Engineer: The binder covers a mostly helical, largely hydrophobic surface on a DNA-binding transcriptional regulator of the MarR family.

The target sequence is: MRLTKLNKVYLDVIAQELAACGMTVPQMFVLGPVMQGRRTIGEISRMIDLSYSTVSGIVDRLERNGFVERTRDHLDRRMVWVELVGSVEAIQNRIPFMRGEYFPELFSSMEASEVERASESLALLTRHLEVRQQSFPKKGGSNAR

The starting design, a 63-residue minibinder, is: GLKDDIFLAMVLKVFVEQQEKFVAKHGTGRNKRMLKLPRALYEFAKAVLKIEIAKWKREHGLN

Predicted structure:
Amino acid sequence: MRLTKLNKVYLDVIAQELAACGMTVPQMFVLGPVMQGRRTIGEISRMIDLSYSTVSGIVDRLERNGFVERTRDHLDRRMVWVELVGSVEAIQNRIPFMRGEYFPELFSSMEASEVERASESLALLTRHLEVRQQSFPKKGGSNAR
Amino acid sequence: GLKDDIFLAMVLKVFVEQQEKFVAKHGTGRNKRMLKLPRALYEFAKAVLKIEIAKWKREHGLN
Repeated sequence: MRLTKLNKVYLDVIAQELAACGMTVPQMFVLGPVMQGRRTIGEISRMIDLSYSTVSGIVDRLERNGFVERTRDHLDRRMVWVELVGSVEAIQNRIPFMRGEYFPELFSSMEASEVERASESLALLTRHLEVRQQSFPKKGGSNAR
Repeated sequence: GLKDDIFLAMVLKVFVEQQEKFVAKHGTGRNKRMLKLPRALYEFAKAVLKIEIAKWKREHGLN
């Protein structure tokens, strides 16, 4: 319950930052995969579990705002790639929470000891979740990946 | 749900990468210590995502 609220509040803060730069959370959902490499709309659709038509509409908005562009594959013209316009760094600089000074400014009121305690608590929880995941029964397979 | 978990993990990954680049170029002791928290947040988000993926796979008969 408390962890779910943490994630929700954190996402709400991110949504407010995105809105300030003219972007929505679904648009960042689509942009994120593309920042890791070019993607087809079908690949994005499967990665973020949104319909092809929904992803296509989001790509239209990102393209209009200068974040991505559609490019036809050189060898298979039916294949359409979604690629970043410009460098990853240039895109990241347009998005406030991706700039290097964002986190220090956001949490500037935290003392060093508070940062340390929060980090240690998250690391502890992470270790326990990882242990729990490894203990889950496997069904029908030897490869969990 | 699963979409929120994927989004959070992706955003935190990029965020940590940018923070690490900044600290490598301009880092102070405070900035270096501040990196512990976004790294911890990212690792926690990843751990949650792995559990949700495994749960989804079981529900859909995948391994």

Analyst: Both binder helices lie against that surface. Every structure and change in binding here is computed, not measured. Each variant builds on the best design so far, and only predicted improvements carry forward.

Engineer: Would V48E, in binder helix 2, count as an affinity-maturing replacement?

Analyst: Yes, it is predicted to mature affinity, and it carries forward. Valine only grazes target L129, whereas glutamate rests against target L3 and T4, a partly polar spot that plausibly suits it. The pose shifts, and binder D5 gains a salt bridge to target K8.

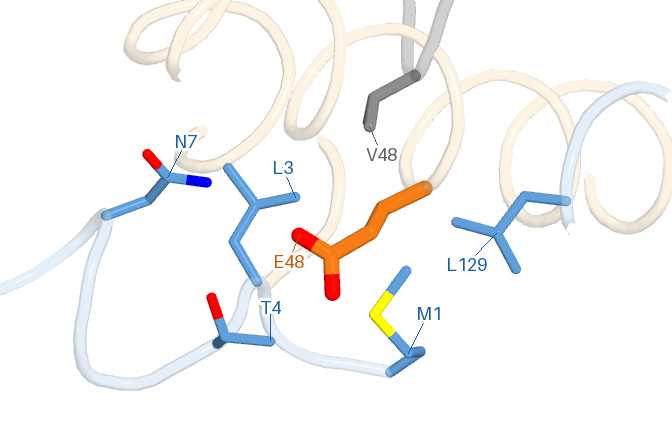
V48E is shown near target L3, T4 and L129, with the old side chain gray, the new one orange and target residues blue. Only one of the repeated predictions is pictured each time, with dashes for its possible hydrogen bonds; the text counts only contacts that most of the models share.

Engineer: Do R30S and N31F together tend to improve or spoil binding?

Analyst: They are predicted to spoil it. In helix 2, R30 brushes target S108 and N31 lies against target P104. The variant has no reliable pose, so contacts cannot explain the loss, and neither replacement can be singled out.

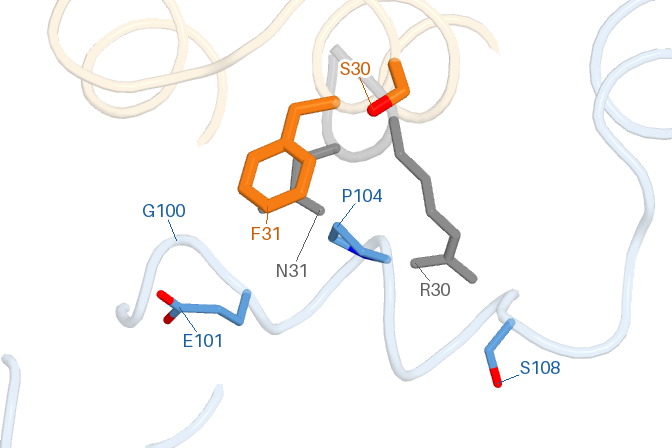
R30S and N31F are shown near target P104 and S108.

Engineer: Any binding benefit from L41W, in helix 2?

Analyst: No predicted benefit, and no harm. Tryptophan keeps leucine's contacts with target L6, Y10 and L122, reaches target F103 and F107, and hydrogen bonds to target N7. Losses elsewhere, including binder D5's salt bridge, may offset those additions.

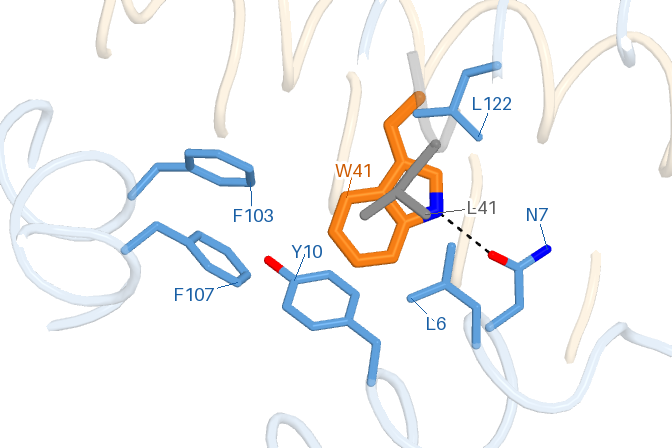
L41W is shown among target L6, N7, Y10, F103, F107 and L122.

Engineer: Following E48K, how does the binder compare with the best design so far?

Analyst: It is expected to bind worse. Glutamate sits against target L3 and T4, while the lysine variant cannot be placed with confidence. A positive charge may be unwelcome so near target K8.

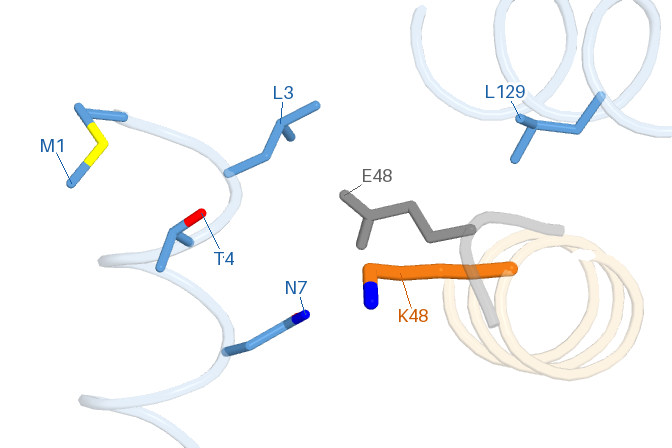
E48K is shown near target L3, T4 and N7.

Engineer: What is the net effect of E48I?

Analyst: A net loss in predicted binding. Isoleucine leaves target L3 and T4 for target L129, and binder D5 loses its hold on target L3 and K8. Like valine, it seems to anchor the start of the target chain less well.

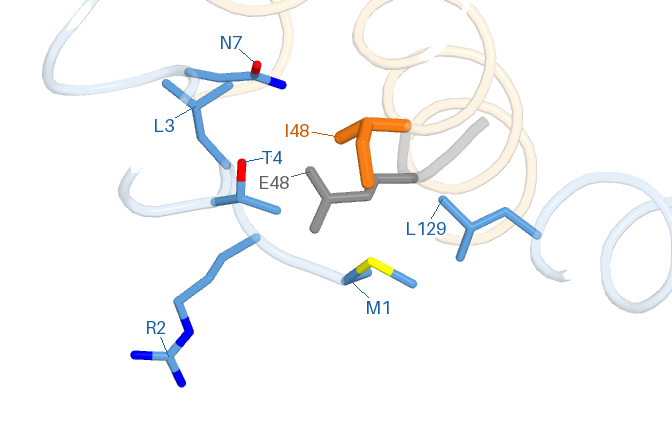
E48I is shown with target L3, T4 and L129.

Engineer: Would L41Y mature affinity?

Analyst: No, predicted affinity stays flat. Tyrosine keeps target L6 and Y10 and hydrogen bonds to target N7, but gives up target L122. As with tryptophan, the new bond comes with losses elsewhere.

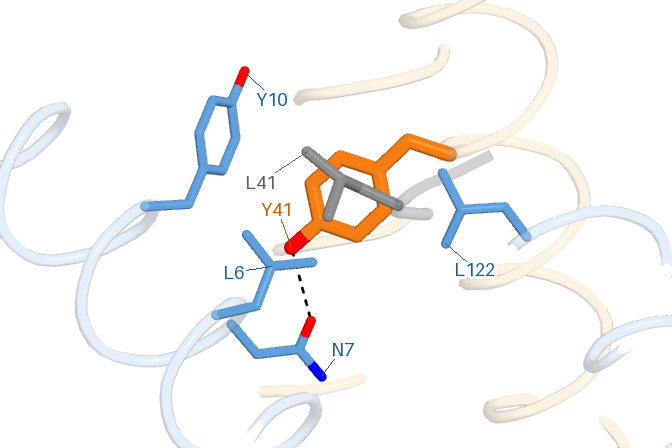
L41Y is shown with target L6, N7, Y10 and L122.

Engineer: Does F44M, in helix 2, tend to help or hurt?

Analyst: It tends to hurt predicted binding. Phenylalanine nestles among target T4, L122, L125 and L129, and with methionine no dependable pose emerges. This leucine-rich patch probably prefers a broad, rigid ring to a flexible chain.

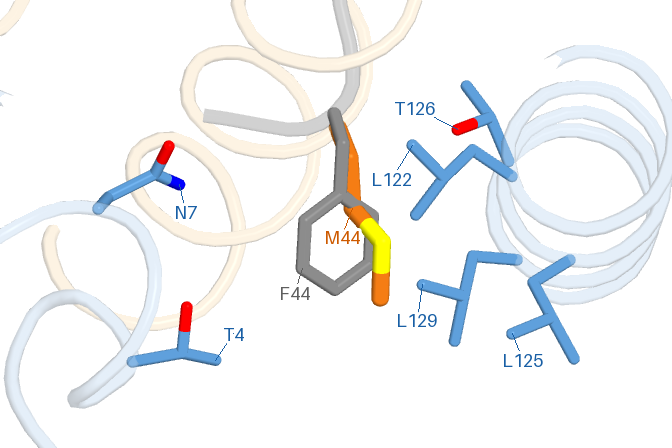
F44M is shown with target T4, L122, L125 and L129.

Engineer: Any benefit from its neighbor, E43S?

Analyst: None, it is a predicted liability. Glutamate sits near the like charge of target E130, while serine just skims target T126. Removing a repulsion ought to help, so the local contacts don't explain this. The pose also shifts, and binder D5 loses its salt bridge.

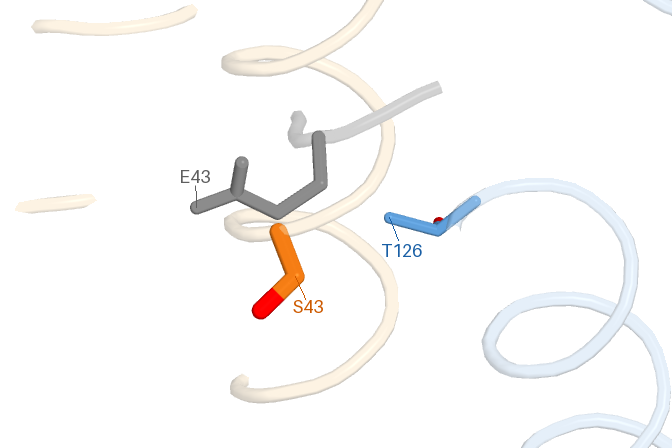
E43S is shown beside target T126.

Engineer: With D5Y, in helix 1, how does the binder compare?

Analyst: It is predicted to bind comparably. Tyrosine stays against target L3 and exchanges the salt bridge to target K8 for hydrogen bonds to the backbone of target M1, R2 and L3, apparently an even trade.

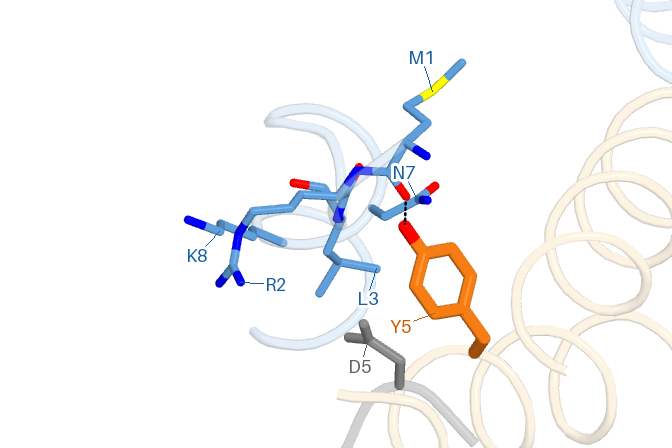
D5Y is shown with target M1, R2, L3 and K8.

Engineer: What is the net effect of F15Q, also in helix 1?

Analyst: A net gain in predicted binding, so it is kept. Phenylalanine presses against target M28, F97 and F103. Glutamine instead hydrogen bonds to target Y10 and the backbone of target F97. Its amide seems to satisfy polar groups within an otherwise greasy patch, which a phenyl ring cannot do.

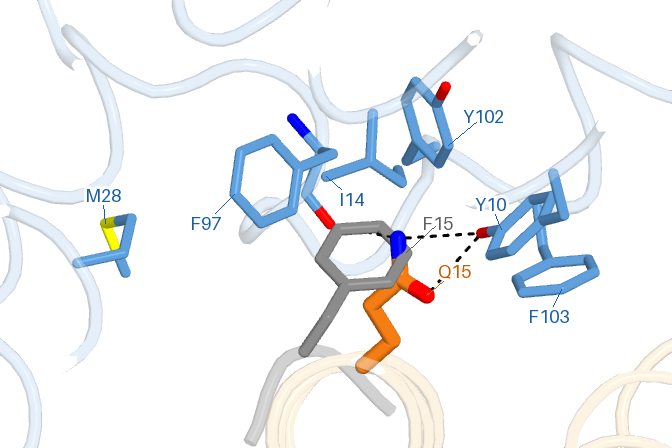
F15Q is shown with target Y10, M28, F97 and F103.

Engineer: With binder Q15 in place, would E48I mature affinity?

Analyst: No, computed affinity stays flat, and glutamate remains. Here it hydrogen bonds to target T4 and N7, while isoleucine leans on target L129. The same replacement is harmful before F15Q, so the value of this position appears to depend on the rest of the interface.

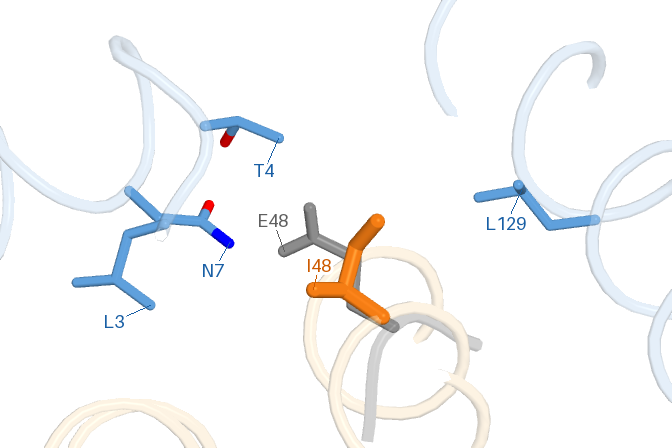
E48I is shown with target T4, N7 and L129.

Engineer: Does L12I, in helix 1, tend to improve or spoil binding?

Analyst: It is predicted to spoil it. Both side chains touch target Y10, so that contact offers no explanation. Isoleucine's branch near the backbone may disturb how the helix sits, since binder F7 loses target L18 and binder M10 loses target F29.

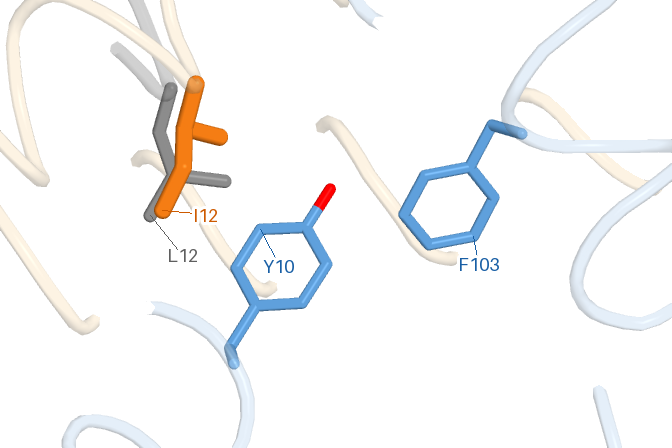
L12I is shown with target Y10 and F103.

Engineer: Any benefit from K3L with L37E?

Analyst: None, the pair is a large predicted liability, with no trustworthy pose. K3, in helix 1, has no lasting target contact. L37, in helix 2, sits among target F103, F107, M110 and A118. Burying a charge there is the likelier cause, though neither replacement appears alone.

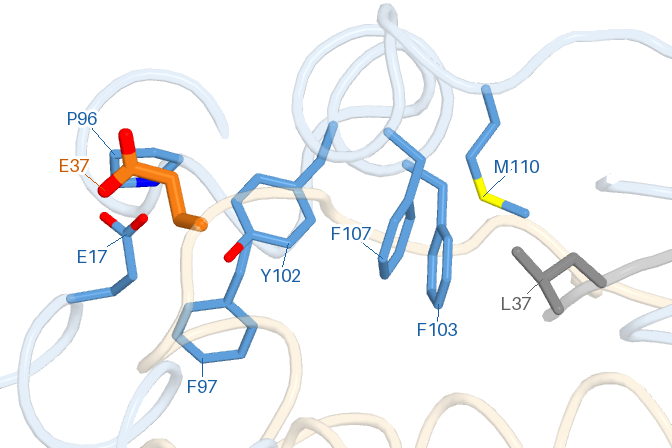
L37E, laid onto the earlier design's pose, is shown near target F103, F107 and M110.

Engineer: Following G1D, how does the binder compare?

Analyst: Its modelled binding is comparable. Glycine, at the binder's tip, only brushes target M1, and aspartate finds no steady partner, so the position probably contributes little.

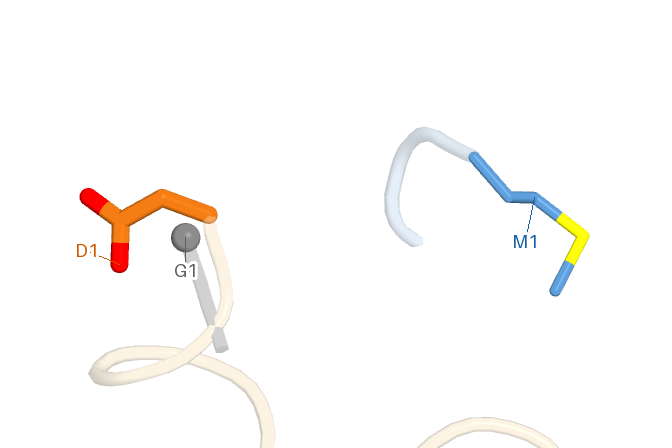
G1D is shown near target M1.

Engineer: What is the net effect of D4E with F7Y, in helix 1?

Analyst: A predicted net loss. Either acid at position 4 touches target L11. Binder F7 spans target L11, I14, L18, V25, M28 and F29, but tyrosine retains only the last. Its hydroxyl may fit that hydrophobic pocket poorly, although D4E could share the blame.

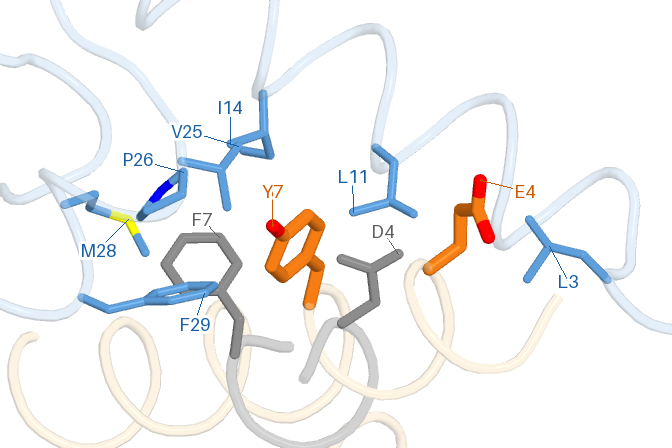
D4E and F7Y are shown with target L11, I14, V25, M28 and F29.

Engineer: Would P38A count as affinity-maturing?

Analyst: Yes, predicted affinity improves, and alanine carries forward. Both residues touch target F103, but alanine can donate the backbone hydrogen bond that proline cannot, which may regularize helix 2. Binder Q19 and R30 gain hydrogen bonds to the backbone of target G100 and P104, respectively.

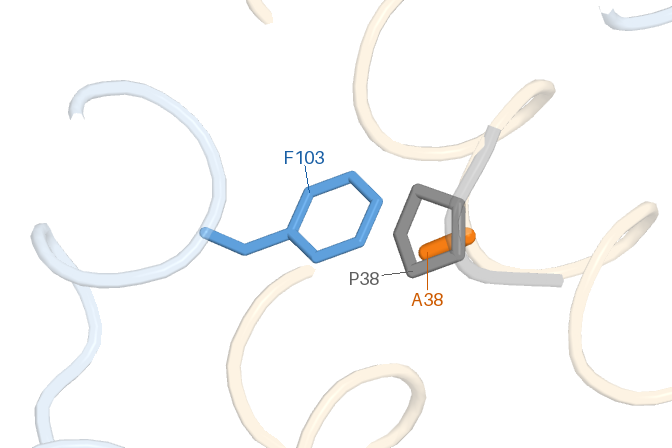
P38A is shown beside target F103.

Engineer: Do F22R and L41F together tend to help or hurt?

Analyst: They are predicted to help binding, and both are kept. In helix 1, F22 has no steady partner, while arginine reaches target G100. Position 41 moves from target F103, F107 and L122 to target L6 and Y10, a plausible home for a ring. Binder Q18 also gains a hydrogen bond to target Q92. The credit cannot be divided between the replacements.

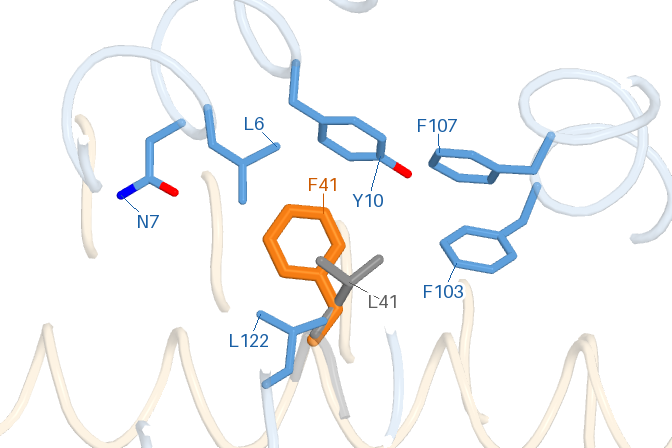
L41F is shown with target L6, Y10, F103, F107 and L122.

Engineer: Any benefit from Q15L with L37I?

Analyst: None, predicted binding is far worse. Leucine at 15 touches target Y10 and F97 but cannot make glutamine's hydrogen bonds to them. Isoleucine at 37 keeps target F103, V115 and S119 but loses target F107 and A118. Either loss, or both, could be responsible.

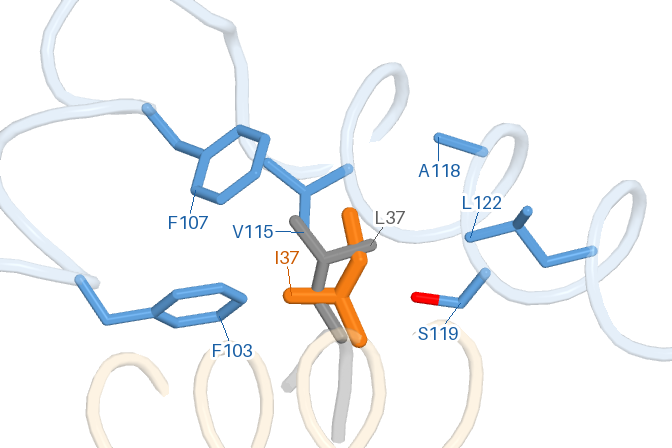
L37I is shown with target F103, F107, V115, A118 and S119.

Engineer: Following L12K and V14K, in helix 1, how does the binder compare?

Analyst: It is expected to bind worse. Lysine at 12 keeps target Y10 and adds a hydrogen bond to target N7. At 14, valine's packing against target M98 gives way to glancing contact with target Q92 and M98. Binder Q15 and Q18 lose their bonds to target F97 and Q92. Charges may suit this hydrophobic face poorly, but the two effects are not separated.

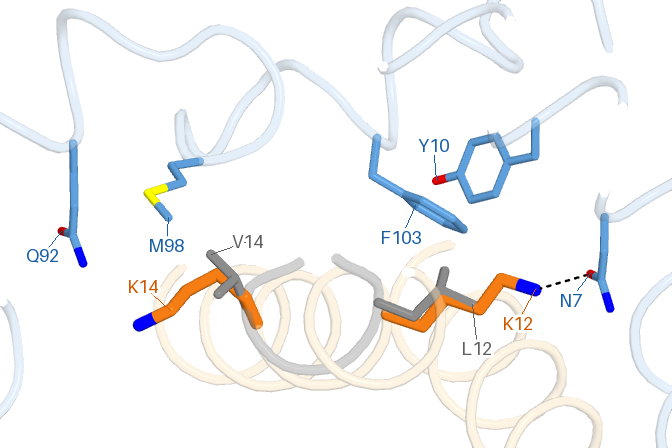
L12K and V14K are shown with target N7, Y10, Q92 and M98.

Engineer: Which design is best overall?

Analyst: The one carrying F15Q, F22R, P38A, L41F and V48E, which is predicted to bind far better than the start, with a confidently modelled interface.

Its sequence is: GLKDDIFLAMVLKVQVEQQEKRVAKHGTGRNKRMLKLARAFYEFAKAELKIEIAKWKREHGLN

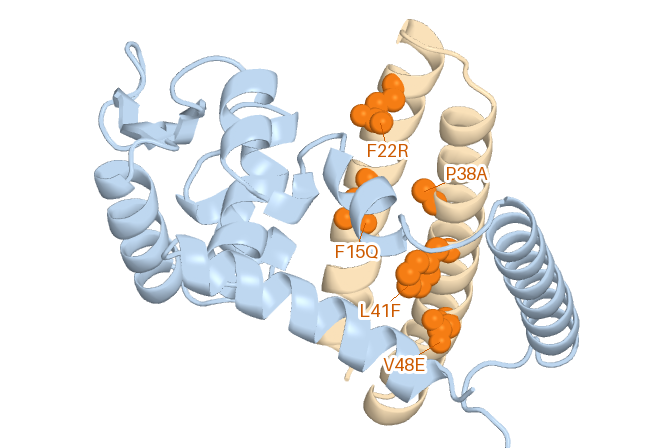
The whole final complex is shown with the target pale blue, the binder pale orange and side chains that differ from the start as orange spheres.

Engineer: What does this target want from a binder?

Analyst: The predictions favor hydrophobic anchors with a few well-placed polar groups. Binder F7 fills the pocket around target I14, V25 and M28, binder L37 fits against target F103 and F107, and binder F44 covers target L122, L125 and L129. Position 15 favors an amide that can reach target Y10, position 12 leucine, and position 38 alanine over proline. Glutamate suits 48, near target T4 and N7, though its advantage depends on context. Position 41 accepts aromatic rings, with a gain only for phenylalanine paired with arginine at 22.

The predictions disfavor lysine at 48, methionine at 44, serine at 43 and isoleucine at 12. Less certainly, because the evidence comes from paired replacements, they argue against charges at 12, 14 or 37, a hydroxyl on the ring at 7, leucine at 15 with isoleucine at 37, and serine at 30 with phenylalanine at 31.